Engineer: The target is a RES family NAD+ phosphorylase from Longimicrobium sp.

Target sequence: MRVTRRVWRHVPVGAEPLHLGWILKAGRGRWNSRRPRLPCLYTSFTPETAIAEFEKHVTAYGAGALRRDLVSIDVSVGPVLDLTCPATLRRYGLSAAALGSDDPYDLARCRGLAARAIIDDDHRAILAPSAALPGGTNLMIYIESRAGRLELANGPDRITITPGFRLGS

Starting binder: MSDEEEDKELKKELTEYLKQLEKFLKVAEEEGDPTKIYNKKMGDEEVEVLAESIKFEIKEVEEILKEL

In silico complex, binder last:
Amino acid sequence: MRVTRRVWRHVPVGAEPLHLGWILKAGRGRWNSRRPRLPCLYTSFTPETAIAEFEKHVTAYGAGALRRDLVSIDVSVGPVLDLTCPATLRRYGLSAAALGSDDPYDLARCRGLAARAIIDDDHRAILAPSAALPGGTNLMIYIESRAGRLELANGPDRITITPGFRLGS
Amino acid sequence: MSDEEEDKELKKELTEYLKQLEKFLKVAEEEGDPTKIYNKKMGDEEVEVLAESIKFEIKEVEEILKEL
Repeated sequence: MRVTRRVWRHVPVGAEPLHLGWILKAGRGRWNSRRPRLPCLYTSFTPETAIAEFEKHVTAYGAGALRRDLVSIDVSVGPVLDLTCPATLRRYGLSAAALGSDDPYDLARCRGLAARAIIDDDHRAILAPSAALPGGTNLMIYIESRAGRLELANGPDRITITPGFRLGS
Repeated sequence: MSDEEEDKELKKELTEYLKQLEKFLKVAEEEGDPTKIYNKKMGDEEVEVLAESIKFEIKEVEEILKEL
């Protein structure tokens, strides 16, 4: 599957939309790892989903007033593994509940799935439900993968956000 | 570079960064301006941290250091 669309992410204030910070390089998240080396760009299909991801991150670490920039990126990427598809999720041996869980065991299972999908099965990105916003969708883009094709360009949008920010009027 | 060499370099960089953050925390608590920005380098990367976010950043660095 190939995905071509505008996507959204939060970055440090003033940072490039494609910024990949030290935490994503050095740490472990749901979809990124240090070992194996799998840095990824976390993006969301809508700005609302990206805001929810920002707020979940802030709440989880107890920092109540972080400021970041909400930015857009224009992407074309494939092959994409679609974990919003139940049949695909069953093939990889994960439940929908595990994808949304913050339990360290389930986070490690997501990282293991990413390693299999990107390294063994030659995907360039993962499409998954957002753990932060019901009905939201995230696209994890593995920029260091050699699989398939990836085109990225800065989108036109940049909005400084804080916890509680709402898009609108 | 081997994984062990990468971890050693990362540990050195994060240890230095943690020391900077702890100094910034002390200054930020004395100033009381949560919107002030501190700009320091971590390795080749320039990092920004808001005064109000310093404790959060310290926690993230400490979590990674536990695994090195």

Analyst: All structures and changes in binding here are computed predictions, not measurements.

Engineer: The first round mutates the binder with D to Y at position 3 and K to E at position 8. What happens?

Analyst: The variant is expected to be a much weaker binder, and has no reliable pose. In the starting design, D3 in the first helix forms a salt bridge and a backbone hydrogen bond with target R35, while K8 has no steady contact. Losing that charge pair is a plausible cause, though the mutations aren't separated.

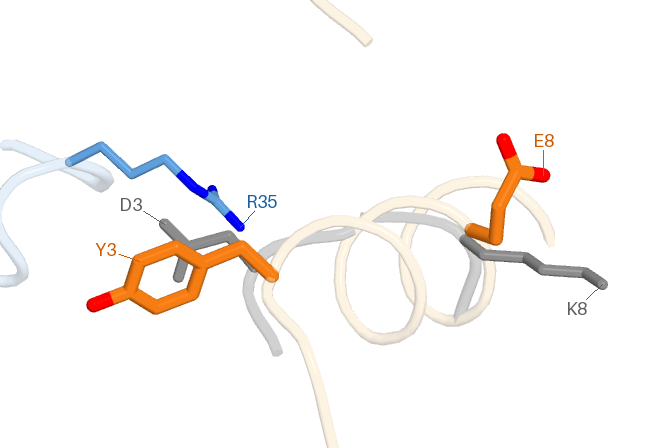
D to Y at position 3 and K to E at position 8, overlaid on the earlier pose near target R35, with old side chains gray, new ones orange and target residues blue. Only one of the repeated predictions is pictured each time, with dashes for its possible hydrogen bonds; some don't hold up in repeat predictions, and the text doesn't count them.

Engineer: What about N to K at position 39 with E to Q at position 48?

Analyst: Predicted binding is about the same, so the starting design remains the incumbent. These strand positions make no steady target contact before or after.

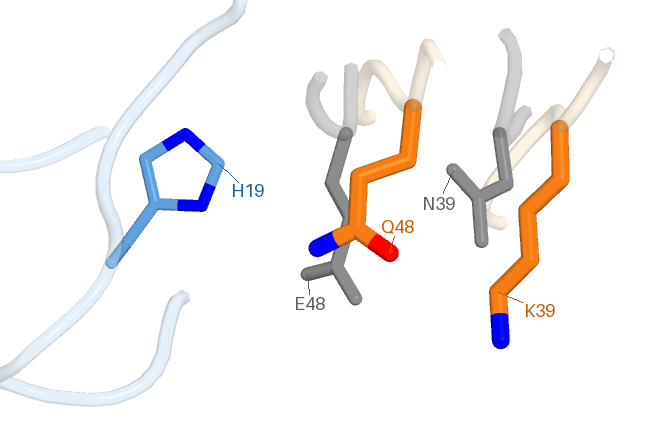
N to K at position 39 and E to Q at position 48, with target H19.

Engineer: And D to Y at position 3 with I to L at position 37?

Analyst: This is expected to be a far weaker binder, again without a trustworthy pose. Binder I37 is a loop residue with no steady contact. The tyrosine common to both setbacks, which removes the acid facing target R35, is the likelier culprit.

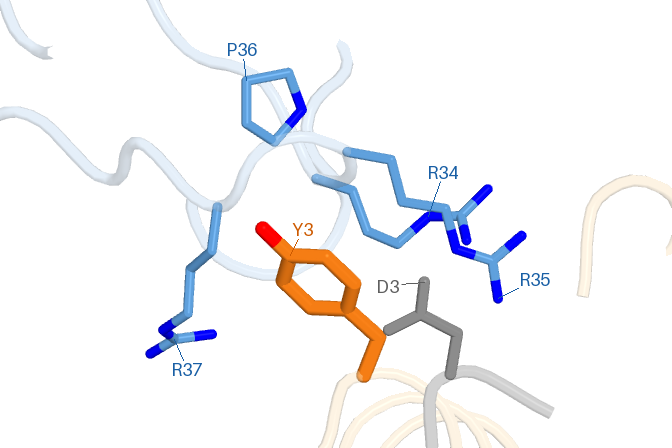
D to Y at position 3, near target R34, R35 and R37.

Engineer: Suppose I to L at position 37 comes with I to V at position 64.

Analyst: A much weaker binder is expected, and its placement is uncertain. I64, in the binder's second helix, rests against target W22 and A26. Valine is shorter, but without a dependable structure the contacts can't explain so large a loss.

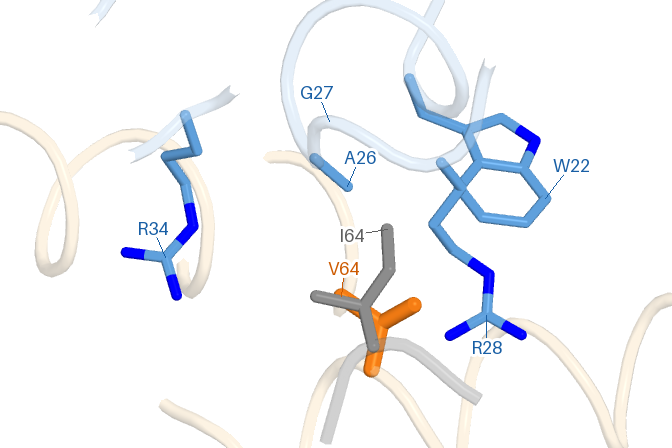
I to V at position 64, near target W22 and A26.

Engineer: Next is V to I at position 47 with L to D at position 50.

Analyst: That is expected to be a stronger binder, and it becomes the incumbent. In the binder's second strand, I47 reaches target P12, where valine had no steady contact. Loop residue L50 lay against target R67, and aspartate now forms a salt bridge with it. Either the added nonpolar contact or the charge pairing could contribute.

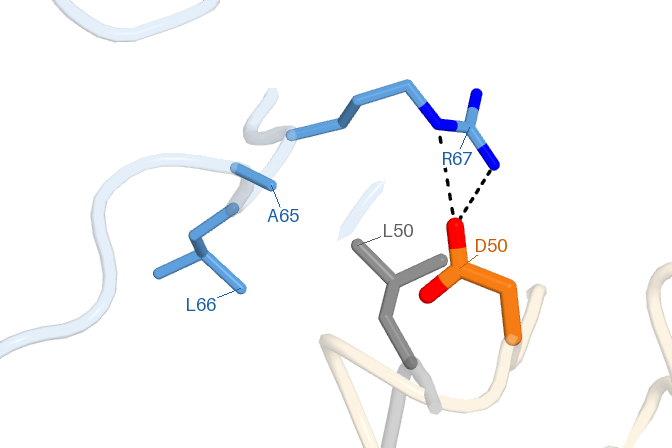
L to D at position 50, with target A65, L66 and R67.

Engineer: From there, how about E to F at position 13 and D to N at position 50?

Analyst: The prediction is a weaker binder. Phenylalanine lies against target W22, as the glutamate did, but neutral N50 only grazes target R67. Binder E60 also loses its hydrogen bond to target H57, amid other small gains and losses. The missing salt bridge may be the main cost.

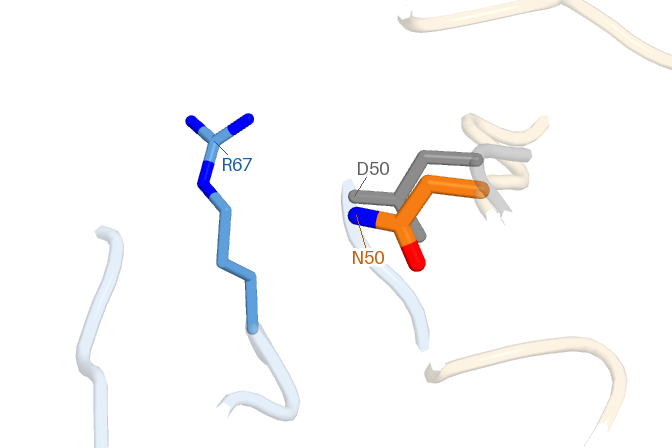
D to N at position 50, beside target R67.

Engineer: Then E to W at position 6 and D to W at position 50?

Analyst: Expect a much weaker binder, in a different pose. The binder gives up salt bridges from E6 to target R35 and from D50 to target R67. W6 instead meets target K25, R37 and P39, and W50 meets target A63 and L66. Those new contacts apparently don't replace the charge pairs.

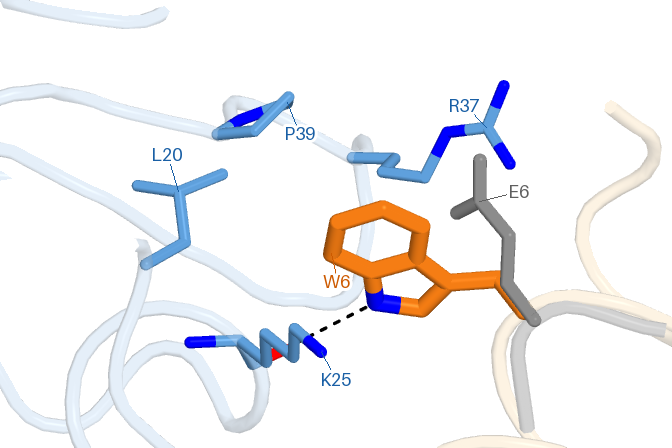
E to W at position 6, with the old binder overlaid on the new pose near target K25, R37 and P39.

Engineer: What of E to K at position 48 and S to K at position 53?

Analyst: This too is expected to be a far weaker binder, and it docks differently. In the incumbent, E48 hydrogen-bonds backbone to backbone with target V13 and pairs with target R67, while S53 skims target L66 and R67. Afterward, K48 lies near target V58 and L66, and K53 against target Y61. Positive charge near R67 may disfavor the original arrangement.

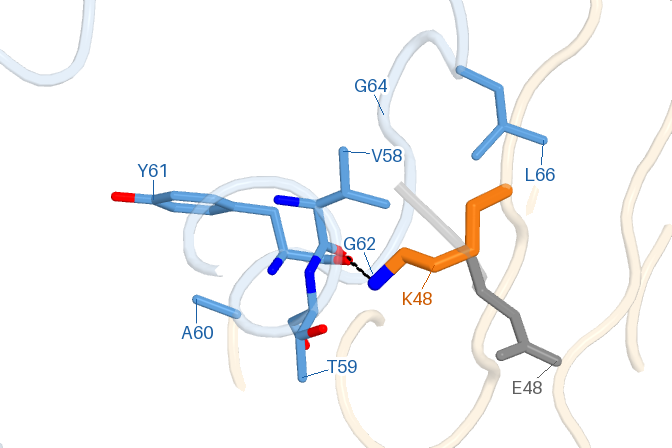
E to K at position 48, with the old binder overlaid on the new pose near target V58, Y61 and L66.

Engineer: Now take F to K at position 56 with E to F at position 60.

Analyst: The result is predicted to be a much weaker binder, with no credible pose. On the second helix, F56 nestles among target H57, Y61, A63 and L66, and E60 touches target I23 and Y61 and hydrogen-bonds to H57. Putting a charge in a largely nonpolar patch and removing that hydrogen bond could both hurt.

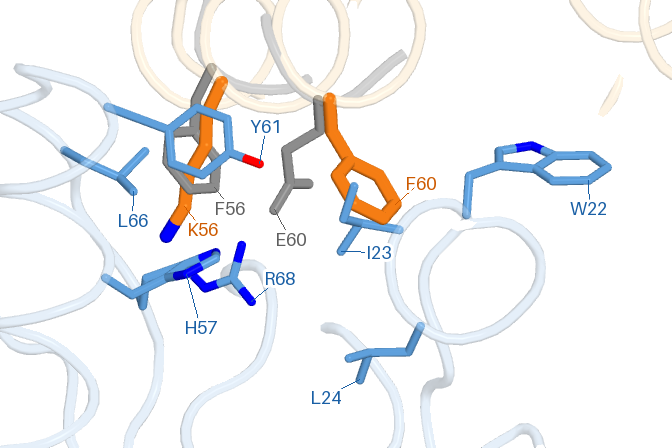
F to K at position 56 and E to F at position 60, overlaid on the earlier pose near target I23, H57, Y61 and L66.

Engineer: How does I to L at position 37 fare with K to V at position 40?

Analyst: It is expected to be a stronger binder and takes over as the incumbent. L37 only brushes target R67, and position 40 has no steady contact either way. Elsewhere, binder L10 gains target A26 and binder M42 gains target G21 and W22, while binder E63 loses target I23. Valine suits strands, so the benefit may be indirect, but neither mutation is isolated.

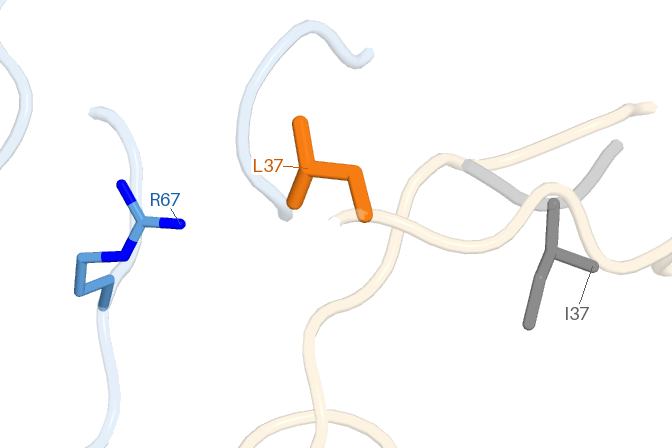
I to L at position 37, beside target R67.

Engineer: And L to M at position 37 with D to S at position 50?

Analyst: A far weaker binder is predicted, with a shifted pose. M37 has no steady contact, and S50 trades the salt bridge to target R67 for a faint touch on target A63. Binder L10 and E13 also leave target W22. This fits a preference for an acid at position 50.

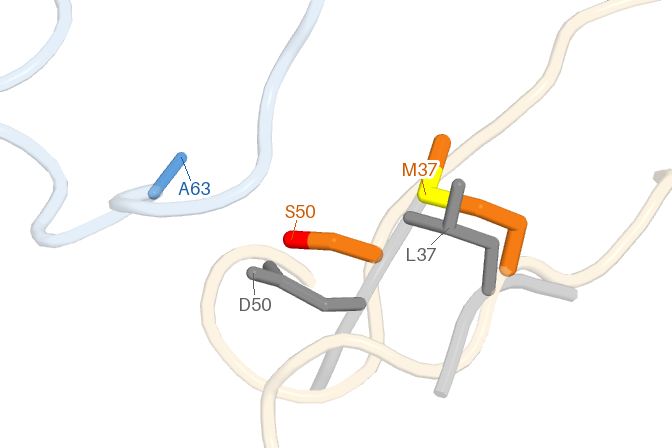
L to M at position 37 and D to S at position 50, with the old binder overlaid on the new pose near target A63.

Engineer: What about L to F at position 10 and E to R at position 67?

Analyst: That variant is expected to be a much weaker binder. F10 keeps leucine's contacts with target W22 and A26 and adds R34. But binder E67 had a salt bridge to target R28, and its arginine replacement makes no steady contact. Like charges probably repel there, though the bulkier F10 may matter too, as binder M42 loses target H19, G21 and W22.

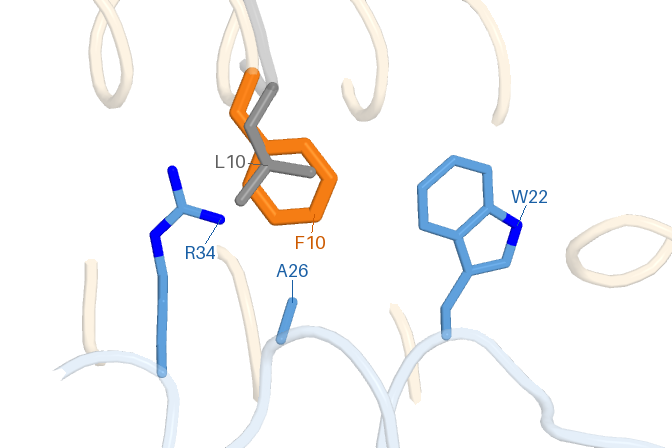
L to F at position 10, with target W22, A26 and R34.

Engineer: Next, E to D at position 6 and F to Y at position 56.

Analyst: Binding is expected to be essentially unchanged, and the incumbent stays. D6 keeps the salt bridge to target R35. Y56 retains target Y61 and L66 but loses H57 and A63, and binder E60's hydrogen bond to H57 goes. Preserving the acid and the aromatic ring seems to suffice.

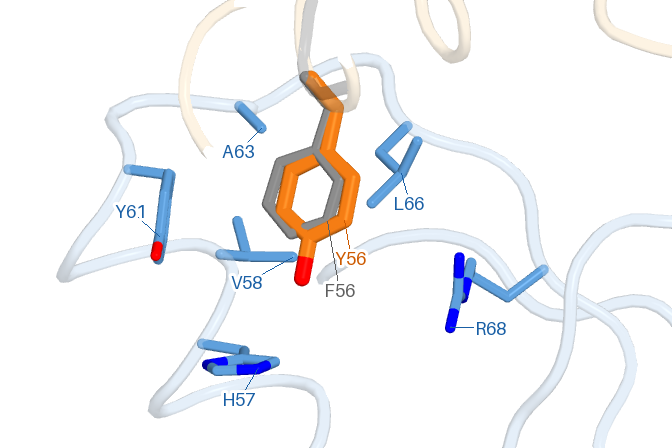
F to Y at position 56, among target H57, Y61, A63 and L66.

Engineer: And D to V at position 3 with Y to D at position 17?

Analyst: The expectation is a much weaker binder. V3 still touches target R35 and keeps the backbone hydrogen bond, but not the salt bridge. Y17 lay against target W22, whereas D17 hydrogen-bonds to it. Both the lost charge pair and the lost aromatic packing are plausible costs.

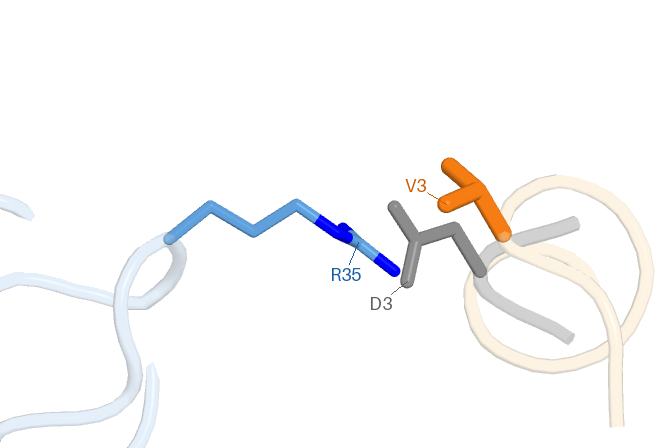
D to V at position 3, beside target R35.

Engineer: How about E to K at position 45 and D to Q at position 50?

Analyst: Again, a far weaker binder is expected. Strand residue E45 hydrogen-bonded to target H19, and lysine makes no steady contact. Q50 lies against target V13 instead of pairing with R67. Binder E52 picks up that arginine, apparently without making up the loss, and binder L10 and E13 slip off target W22.

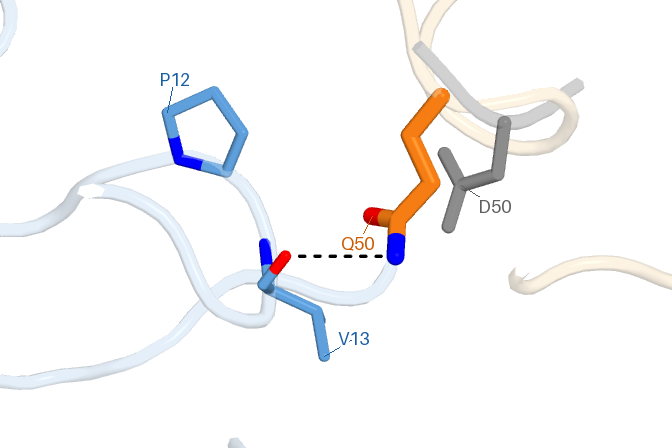
D to Q at position 50, with the old binder overlaid on the new pose near target P12 and V13.

Engineer: Then E to K at position 52 with F to K at position 56?

Analyst: It is predicted to be a much weaker binder, and no pose is convincing. Binder E52 had touched target A65, next to the patch holding F56. Both variants with K56 lose a reliable pose, suggesting that patch rejects lysine, though each carries another mutation.

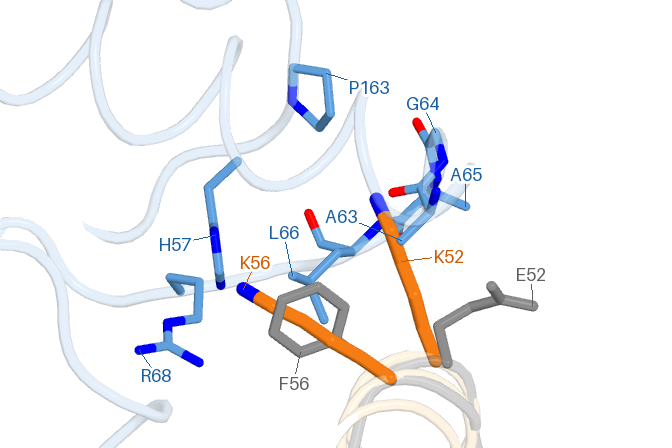
E to K at position 52 and F to K at position 56, overlaid on the earlier pose near target H57, A63, A65 and L66.

Engineer: What about E to Q at position 48 with I to V at position 64?

Analyst: This is expected to be a stronger binder, and it becomes the incumbent. Position 48 stays marginal, going from grazing target P12 and V13 to grazing V13 and G14. V64 keeps target W22 but gives up I23, A26 and G27. Meanwhile, binder E45 settles against target H19 and G21 and hydrogen-bonds to the W22 backbone, although binder L10 and E13 lose W22. The contacts don't clearly explain the gain. L37 and V64 fared badly together in round four, so their effect evidently depends on the surrounding sequence.

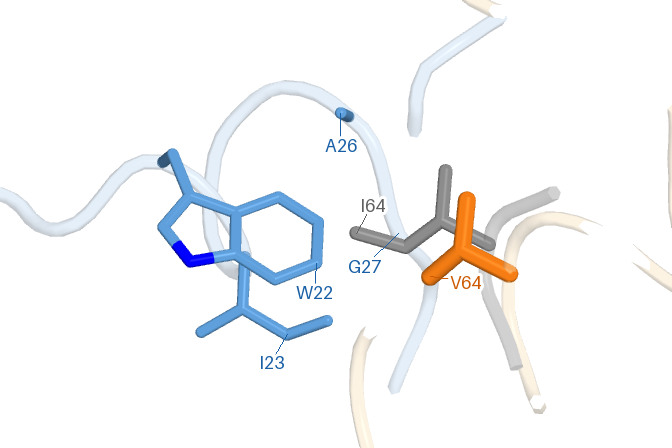
I to V at position 64, with target W22, I23, A26 and G27.

Engineer: Which design is best overall?

Analyst: This latest incumbent, which is expected to be a much stronger binder than the start and has a confidently predicted interface. It carries L37, V40, I47, Q48, D50 and V64.

Final binder: MSDEEEDKELKKELTEYLKQLEKFLKVAEEEGDPTKLYNVKMGDEEIQVDAESIKFEIKEVEEVLKEL

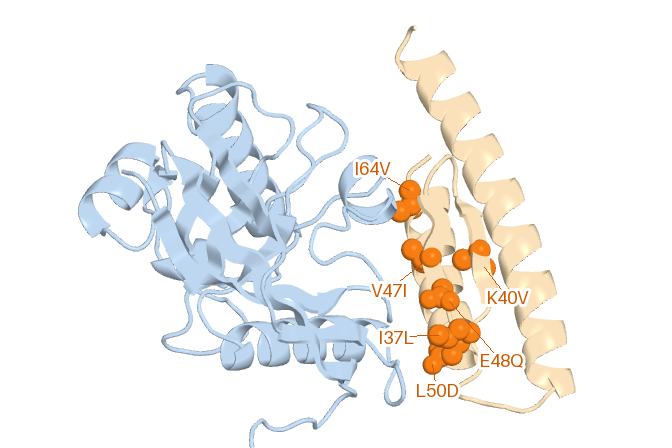
The final complex, with the target pale blue, the binder pale orange and side chains that differ from the start as orange spheres.

Engineer: So what does this target want from a binder?

Analyst: The predictions favor acids facing its arginines: binder positions 3, 6 and 7 for target R34 and R35, position 50 for target R67, and position 67 for target R28. Position 6 appears to accept either acid.

They also favor largely nonpolar cover for target W22, from binder L14, Y17, M42, V61 and V64, and an aromatic ring at binder position 56 against target Y61 and L66. Binder I47 meets target P12, while binder E45 and E60 hydrogen-bond to target H19 and H57.

Since the mutations came in pairs, individual roles remain inferences. Still, the predictions argue against neutralizing or reversing the acids at positions 3, 50 and 67, putting a charge at 17 or 56, or trading salt bridges for bulky rings.